Researcher: The target is a DUF2383 domain-containing protein from Rhodobacterales.

Target sequence: MSQRLNNLNTIVAVLKSGAEFYRKASRATGKTELESLFIEHAELREKVAVELSELIDEAGHEPAEASTVEQGRAHLTRIGTIFNDRDDTLVSGLEEHEDRTLAAFREAIQHRDNERDKPMLESYMQMFQHSHDKMRALKQAA

Starting binder: HPMTEEERKRERFREEILSALSFLAEFTRLLRSKLEEEERRVGGGGDSAAVIELRADLTDNRAAMAKARKELARVEAEAQ

Computed backbone of the complex, before any changes:
Amino acid sequence: MSQRLNNLNTIVAVLKSGAEFYRKASRATGKTELESLFIEHAELREKVAVELSELIDEAGHEPAEASTVEQGRAHLTRIGTIFNDRDDTLVSGLEEHEDRTLAAFREAIQHRDNERDKPMLESYMQMFQHSHDKMRALKQAA
Amino acid sequence: HPMTEEERKRERFREEILSALSFLAEFTRLLRSKLEEEERRVGGGGDSAAVIELRADLTDNRAAMAKARKELARVEAEAQ
């Protein structure tokens, strides 16, 4: 698989794990506002992951599954809710996941093999930057 | 002799802690494997973002295991 497609698949893997994390967090929080926000964030990730997966599949390669390291990090956040404030712990872990999501986008955008993908990736990254700003604000208000 | 409600709650919490410790051990192995792979790729001395993040994950896992072990000891002492 080309480096271009590897970089796109890294994003797919992170987005799939992030959607899963947000959906699990939406079921764990007791606050309706957070539940709705987390579902909205999950839906954004699912939509973009589908769009990128279709591009990779059309190029003749297998789209990535969710990142196992990110799944582990999300599970670690859930373990943290045993001993700490549940919603603060969920928001903090989700915000950290979004930092890594943005990093995956930046890596692909800066790579010469992804030059043709840059307008699309920048458009997606703007949406995820807005998502991250919301989570950072929630983390700071706690 | 059936367990009391308090004994059942304590047993469920104990099982939750043991499940967490089992997961943390598995995740530690995954992280060490990923860290060794990344250190070979970058040639050791490791300042890549991936190496830094994996080391932080291992530190977080160690802290989580220590906290879980402390809670397990507390729960087991309460069962006496």

Modeller: Every structure and outcome here is a computed prediction, with no laboratory measurement behind it.

Researcher: The starting binder is our template, the design to beat. What does editing its Phe13 to Leu, Phe23 to Trp and Asn61 to Asp do to the strength of the complex?

Modeller: Nothing notable is predicted, so the template stays. On the binder's first helix, Trp23 covers the target's Gly72, His75 and Ile79 as Phe did, while the smaller Leu13 largely lets go of target Ile82. Position 61, on the second helix, only grazes target Leu76 either way. Binder Phe27 also loses its packing against target Arg73. The edits may be individually mild or may offset one another.

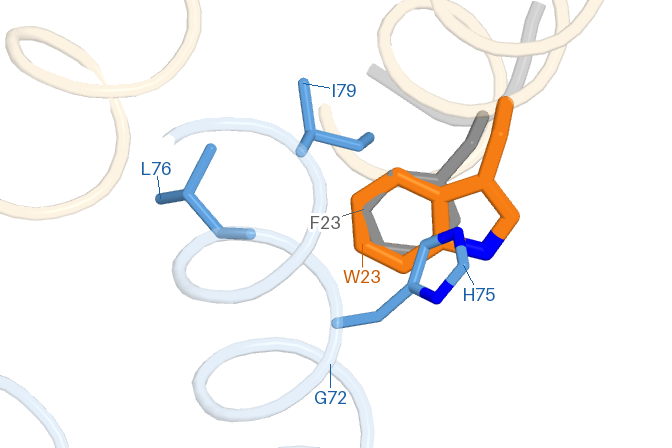
Phe23 to Trp beside target Gly72, His75, Leu76 and Ile79, with the old side chain gray, the new one orange and target residues blue. Only one of the repeated predictions is pictured each time, with dashes for its possible hydrogen bonds; the description keeps to bonds found in a majority of the models.

Researcher: Should Asp57 to Gln be considered a gain-of-binding variant?

Modeller: No, it is predicted to lose a great deal of binding. Asp57, on the second helix, forms a salt bridge with the target's Arg73. With neutral Gln, the binder has no reliable placement, which suggests that the charge pair helps anchor it.

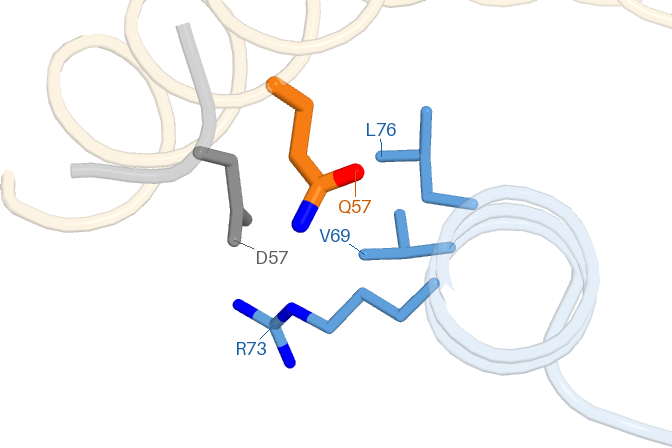
Asp57 to Gln beside target Val69, Arg73 and Leu76.

Researcher: Do Leu30 to Lys and Asp57 to Leu improve affinity?

Modeller: No, predicted affinity drops, and the binder's position becomes uncertain. Leu57 cannot form the salt bridge, and Lys30 puts a charge where Leu rested against the target's Thr68. Either could contribute.

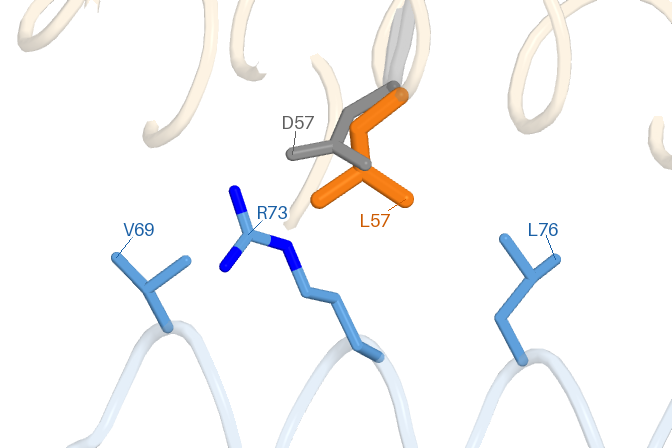
Asp57 to Leu, overlaid on the template's pose, beside target Val69, Arg73 and Leu76.

Researcher: Assuming the Phe27 to Val variant were built, would it beat the template?

Modeller: Probably not; it is predicted to fall far short, with no dependable docking. The Phe27 ring lies against the target's Gly72 and Arg73. Glycine has no side chain, so it leaves a shallow space on the helix that a flat ring can cover and Val probably cannot.

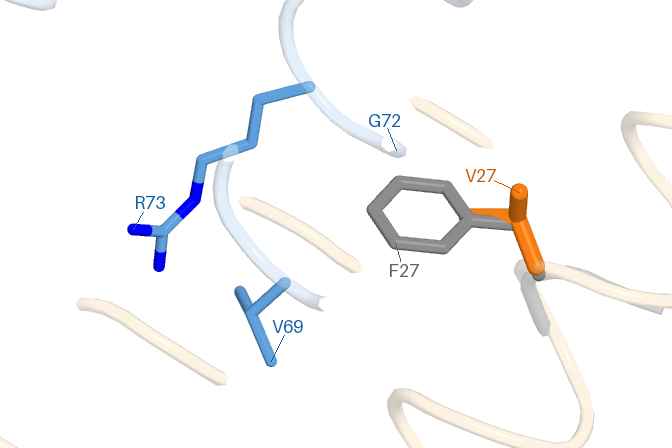
Phe27 to Val, overlaid on the template's pose, beside target Val69, Gly72 and Arg73.

Researcher: Quick check on Ala20 to Ser, Glu53 to Leu and Glu71 to Asp: gain, loss or wash?

Modeller: A large predicted loss, with no trustworthy arrangement of the complex. In the template, Ala20 sits against the target's Ile79, Glu71 leans on its Phe83, and Glu53 only skims its Arg73 and Arg100. Ser brings polarity to a greasy contact and Asp shortens the reach, but I cannot separate the three edits.

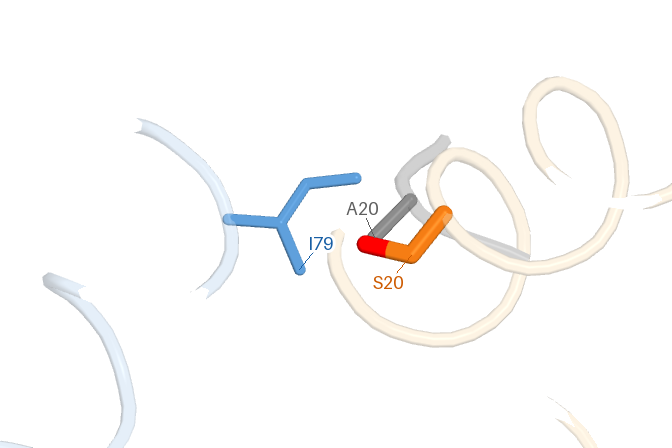
Ala20 to Ser beside target Ile79.

Researcher: Do Phe13 to Arg, Phe27 to Ile and Lys67 to Leu compromise binding?

Modeller: Yes, severely in the prediction, which settles on no clear pose. The original side chains meet the target at Ile82, at Gly72 and Arg73, and at Phe83, respectively. Losing the rings at 13 and 27 plausibly removes important packing, though each edit's share is unknown.

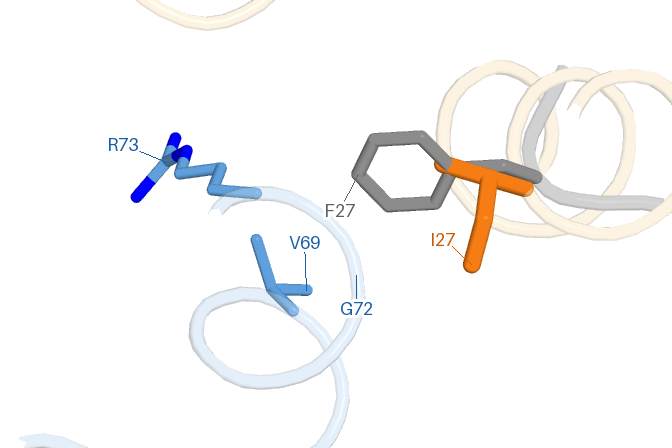
Phe27 to Ile, overlaid on the template's pose, beside target Val69, Gly72 and Arg73.

Researcher: What does Lys67 to Asn do to the strength of the complex?

Modeller: It weakens the modelled complex. Lys67, on the second helix, packs against the target's Phe83, presumably through its long hydrocarbon stem. The shorter, polar Asn hardly reaches that ring. Binder Ile17 picks up contact with Phe83, apparently without making up the difference.

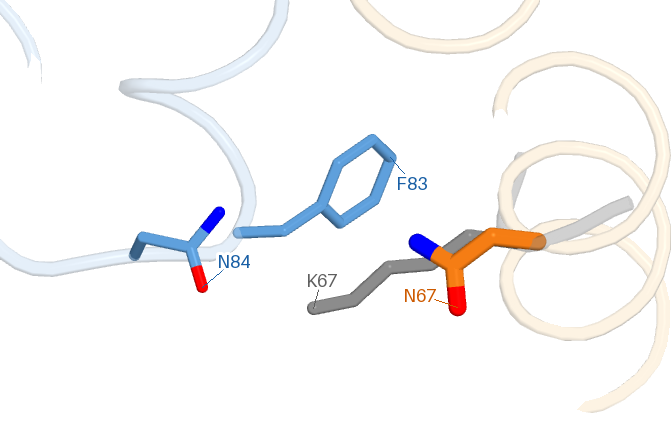
Lys67 to Asn beside target Phe83 and Asn84.

Researcher: Is Leu24 to Tyr with Phe27 to Asn a gain-of-binding variant?

Modeller: No, predicted binding falls sharply, and the docking is unresolved. Tyr may crowd the spot where Leu24 meets the target's Ile79, while Asn replaces the ring over its Gly72 with a small polar group. Either could be responsible.

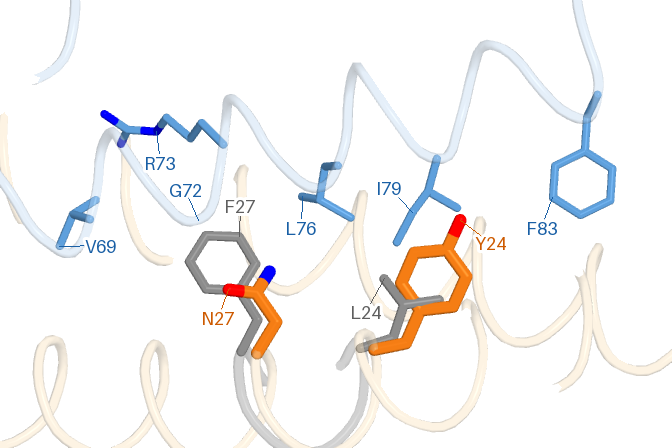
Leu24 to Tyr and Phe27 to Asn beside target Val69, Gly72, Arg73, Leu76, Ile79 and Phe83.

Researcher: Do Ser19 to Glu, Glu53 to Phe and Asp60 to Arg improve affinity?

Modeller: Yes, predicted affinity improves greatly, and this variant becomes the template. Where Glu53 only brushed the target, Phe53 packs against its Arg100 and Ala103. Asp60 hardly met target Leu76, but Arg60 lies along it and forms a salt bridge with target Glu96. Binder Ile17 also gains contact with target Phe83, while position 19 has no consistent contact before or after. The second helix's wider grip is the likely explanation, though no edit is isolated.

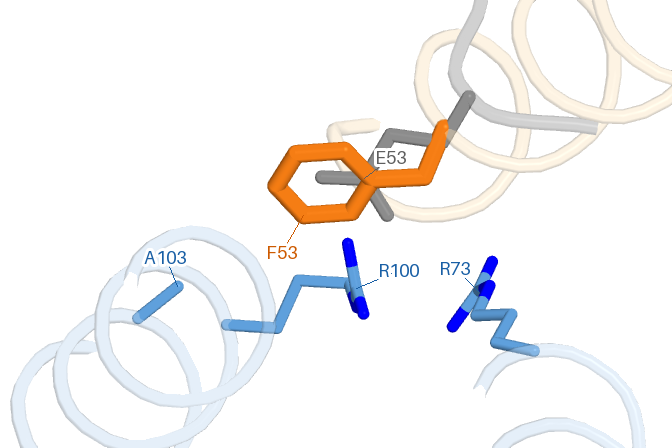
Glu53 to Phe beside target Arg73, Arg100 and Ala103.

Researcher: Would a variant with Phe27 to Tyr, Phe53 to Glu and Ala64 to Leu beat that template?

Modeller: Probably not; it is expected to bind far less well. Tyr27 hydrogen-bonds to the target's backbone at Val69 and Arg73, Glu53 forms a salt bridge with Arg73, and Leu64 reaches target Leu76. However, position 53 no longer packs on target Arg100 and Ala103, and binder Ile17 and Leu30 lose target Phe83 and Val69, respectively. The new contacts seem not to repay the lost packing.

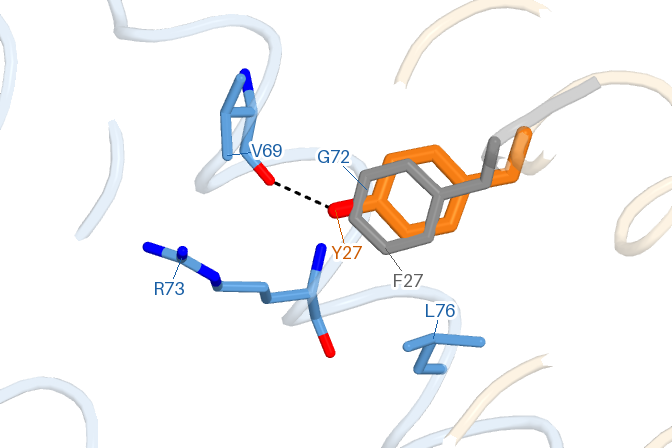
Phe27 to Tyr beside target Val69, Gly72, Arg73 and Leu76.

Researcher: Phe27 to Ile, Lys34 to Asn and Asp57 to Asn: gain, loss or wash?

Modeller: A heavy computed loss, leaving the binding mode in doubt. The ring over the target's Gly72 goes, as does the charge that pairs with its Arg73, and the side chain resting on its Val69 is shortened. Positions 27 and 57 have each proved sensitive alone, so this says little about Lys34.

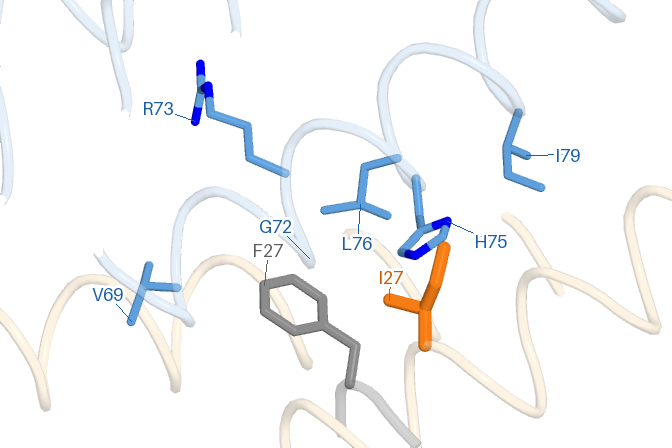
Phe27 to Ile beside target Val69, Gly72, Arg73, His75, Leu76 and Ile79.

Researcher: Does Phe27 to Ser compromise binding?

Modeller: Yes, drastically in the prediction, and no convincing pose emerges. Small, polar Ser probably leaves the target's Gly72 and Arg73 uncovered, even with Phe53 and Arg60 available to hold on elsewhere.

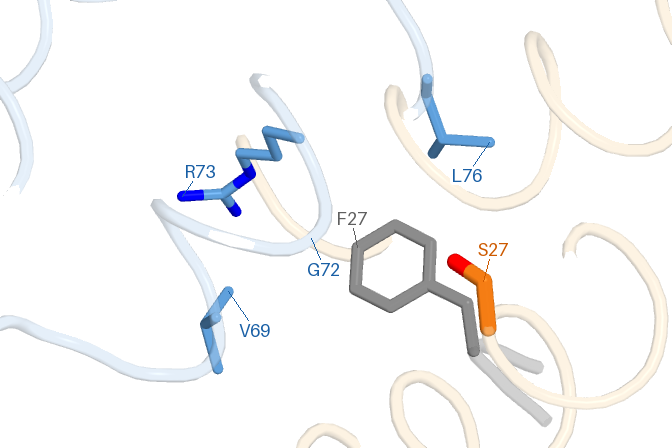
Phe27 to Ser beside target Val69, Gly72, Arg73 and Leu76.

Researcher: What does Phe27 to Ile do to the complex on its own?

Modeller: It greatly weakens predicted binding, again without a reliable placement. Ile is hydrophobic, but it is branched and shorter than Phe. The surface at the target's Gly72 and Arg73 therefore seems to need a ring's reach and flatness too.

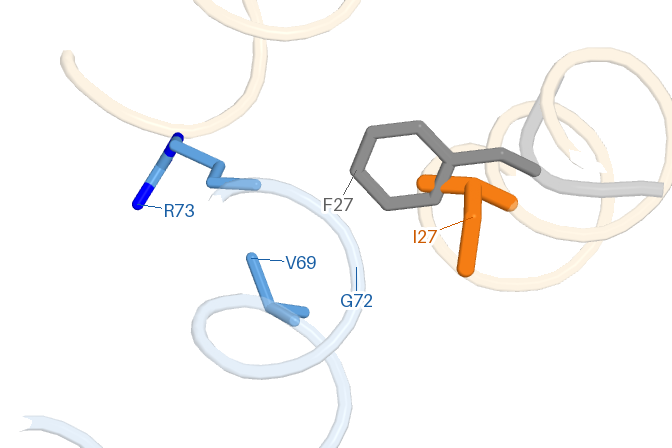
Phe27 to Ile beside target Val69, Gly72 and Arg73.

Researcher: Should Ala64 to Tyr be considered a gain-of-binding variant?

Modeller: Yes, it gains predicted binding and becomes the template. Ala64, on the second helix, scarcely reaches the target's Leu76, whereas Tyr packs against both Leu76 and Gly80. The ring probably fills the space beside this glycine, outweighing the loss of binder Leu30's contact with target Val69.

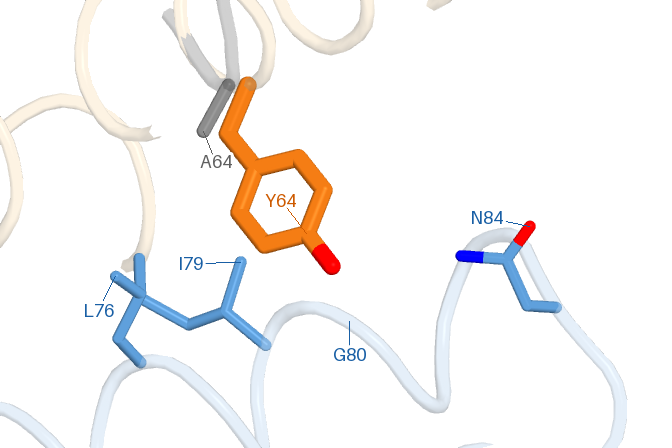
Ala64 to Tyr beside target Leu76, Ile79, Gly80 and Asn84.

Researcher: Does Phe27 to Tyr alone improve affinity?

Modeller: No, predicted affinity drops. The ring still covers the target's Gly72 and Arg73, and Tyr adds hydrogen bonds to the backbone of Val69 and Arg73, but it loses the packing on Leu76 that Phe has in this template. The contacts do not fully explain the drop; perhaps burying the hydroxyl costs more than its bonds return.

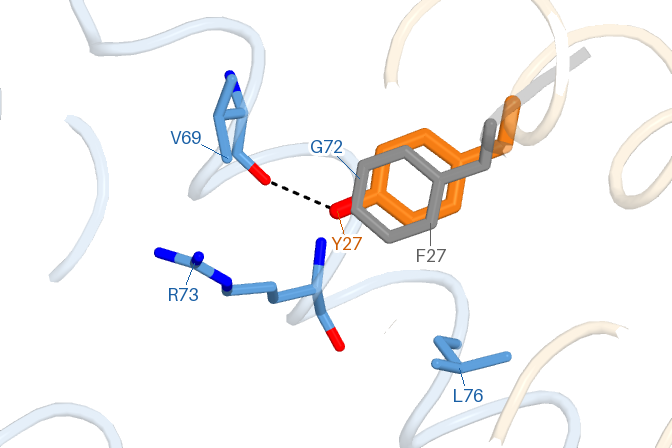
Phe27 to Tyr beside target Val69, Gly72, Arg73 and Leu76.

Researcher: Would a variant with Phe53 to Trp and Asn61 to Met beat the template?

Modeller: Most likely, yes; it is predicted to bind better, and both edits are kept. In the template, Phe53 packs only on the target's Arg100, while the larger Trp also reaches Ala103. Met61 lies against target Leu76, which Asn only grazed, although binder Phe27 gives up its contact there. Added nonpolar coverage plausibly explains the gain, but neither edit can take sole credit.

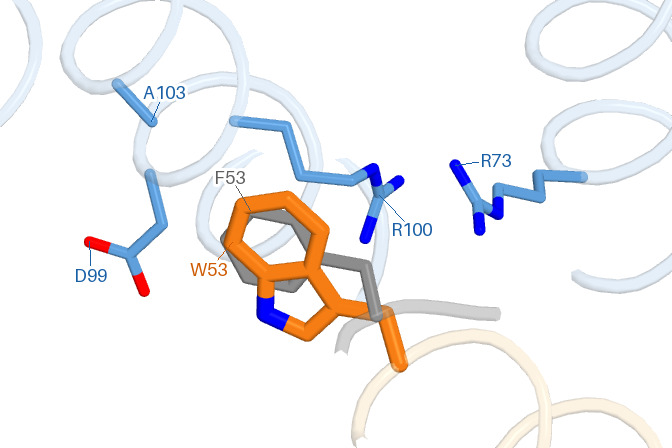
Phe53 to Trp beside target Arg73, Asp99, Arg100 and Ala103.

Researcher: Which design is best overall?

Modeller: That last variant, which has a confidently modelled interface and far better predicted binding than the start. It carries Ser19 to Glu, Glu53 to Trp, Asp60 to Arg, Asn61 to Met and Ala64 to Tyr.

Final binder: HPMTEEERKRERFREEILEALSFLAEFTRLLRSKLEEEERRVGGGGDSAAVIWLRADLTRMRAYMAKARKELARVEAEAQ

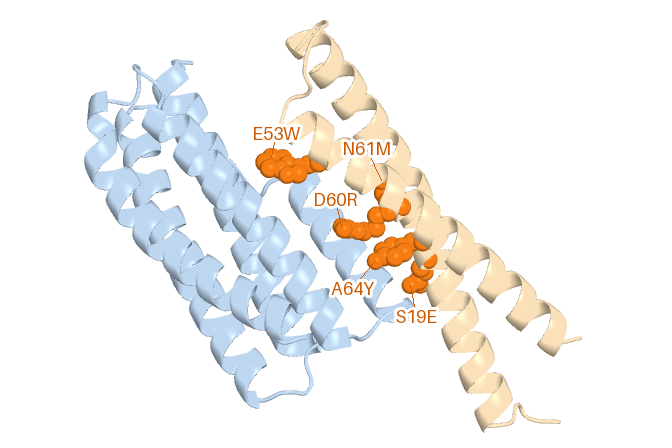
The final complex, with the target pale blue, the binder pale orange and side chains that differ from the start as orange spheres.

Researcher: What does this target want from a binder?

Modeller: The predictions favor broad nonpolar coverage of the target helix running from Val69 to Phe83, supported by salt bridges. On the binder's first helix, they favor Phe27 over target Gly72 and Arg73. Around it, binder Ala20, Phe23 and Leu24 meet target Ile79, and binder Phe13 and Ile17 meet target Ile82 and Phe83, though their individual importance is untested.

On the binder's second helix, they favor a negative charge at 57 for target Arg73, Tyr64 over target Leu76 and Gly80, and a long side chain like Lys67 against target Phe83. With support only from combined edits, they also favor a large aromatic at 53 against target Arg100 and Ala103, Arg60 paired with target Glu96, and Met61 on target Leu76.

They argue against neutralizing Asp57, shortening Lys67 to Asn, and replacing Phe27 with a small or branched residue, or even with Tyr despite its extra hydrogen bonds.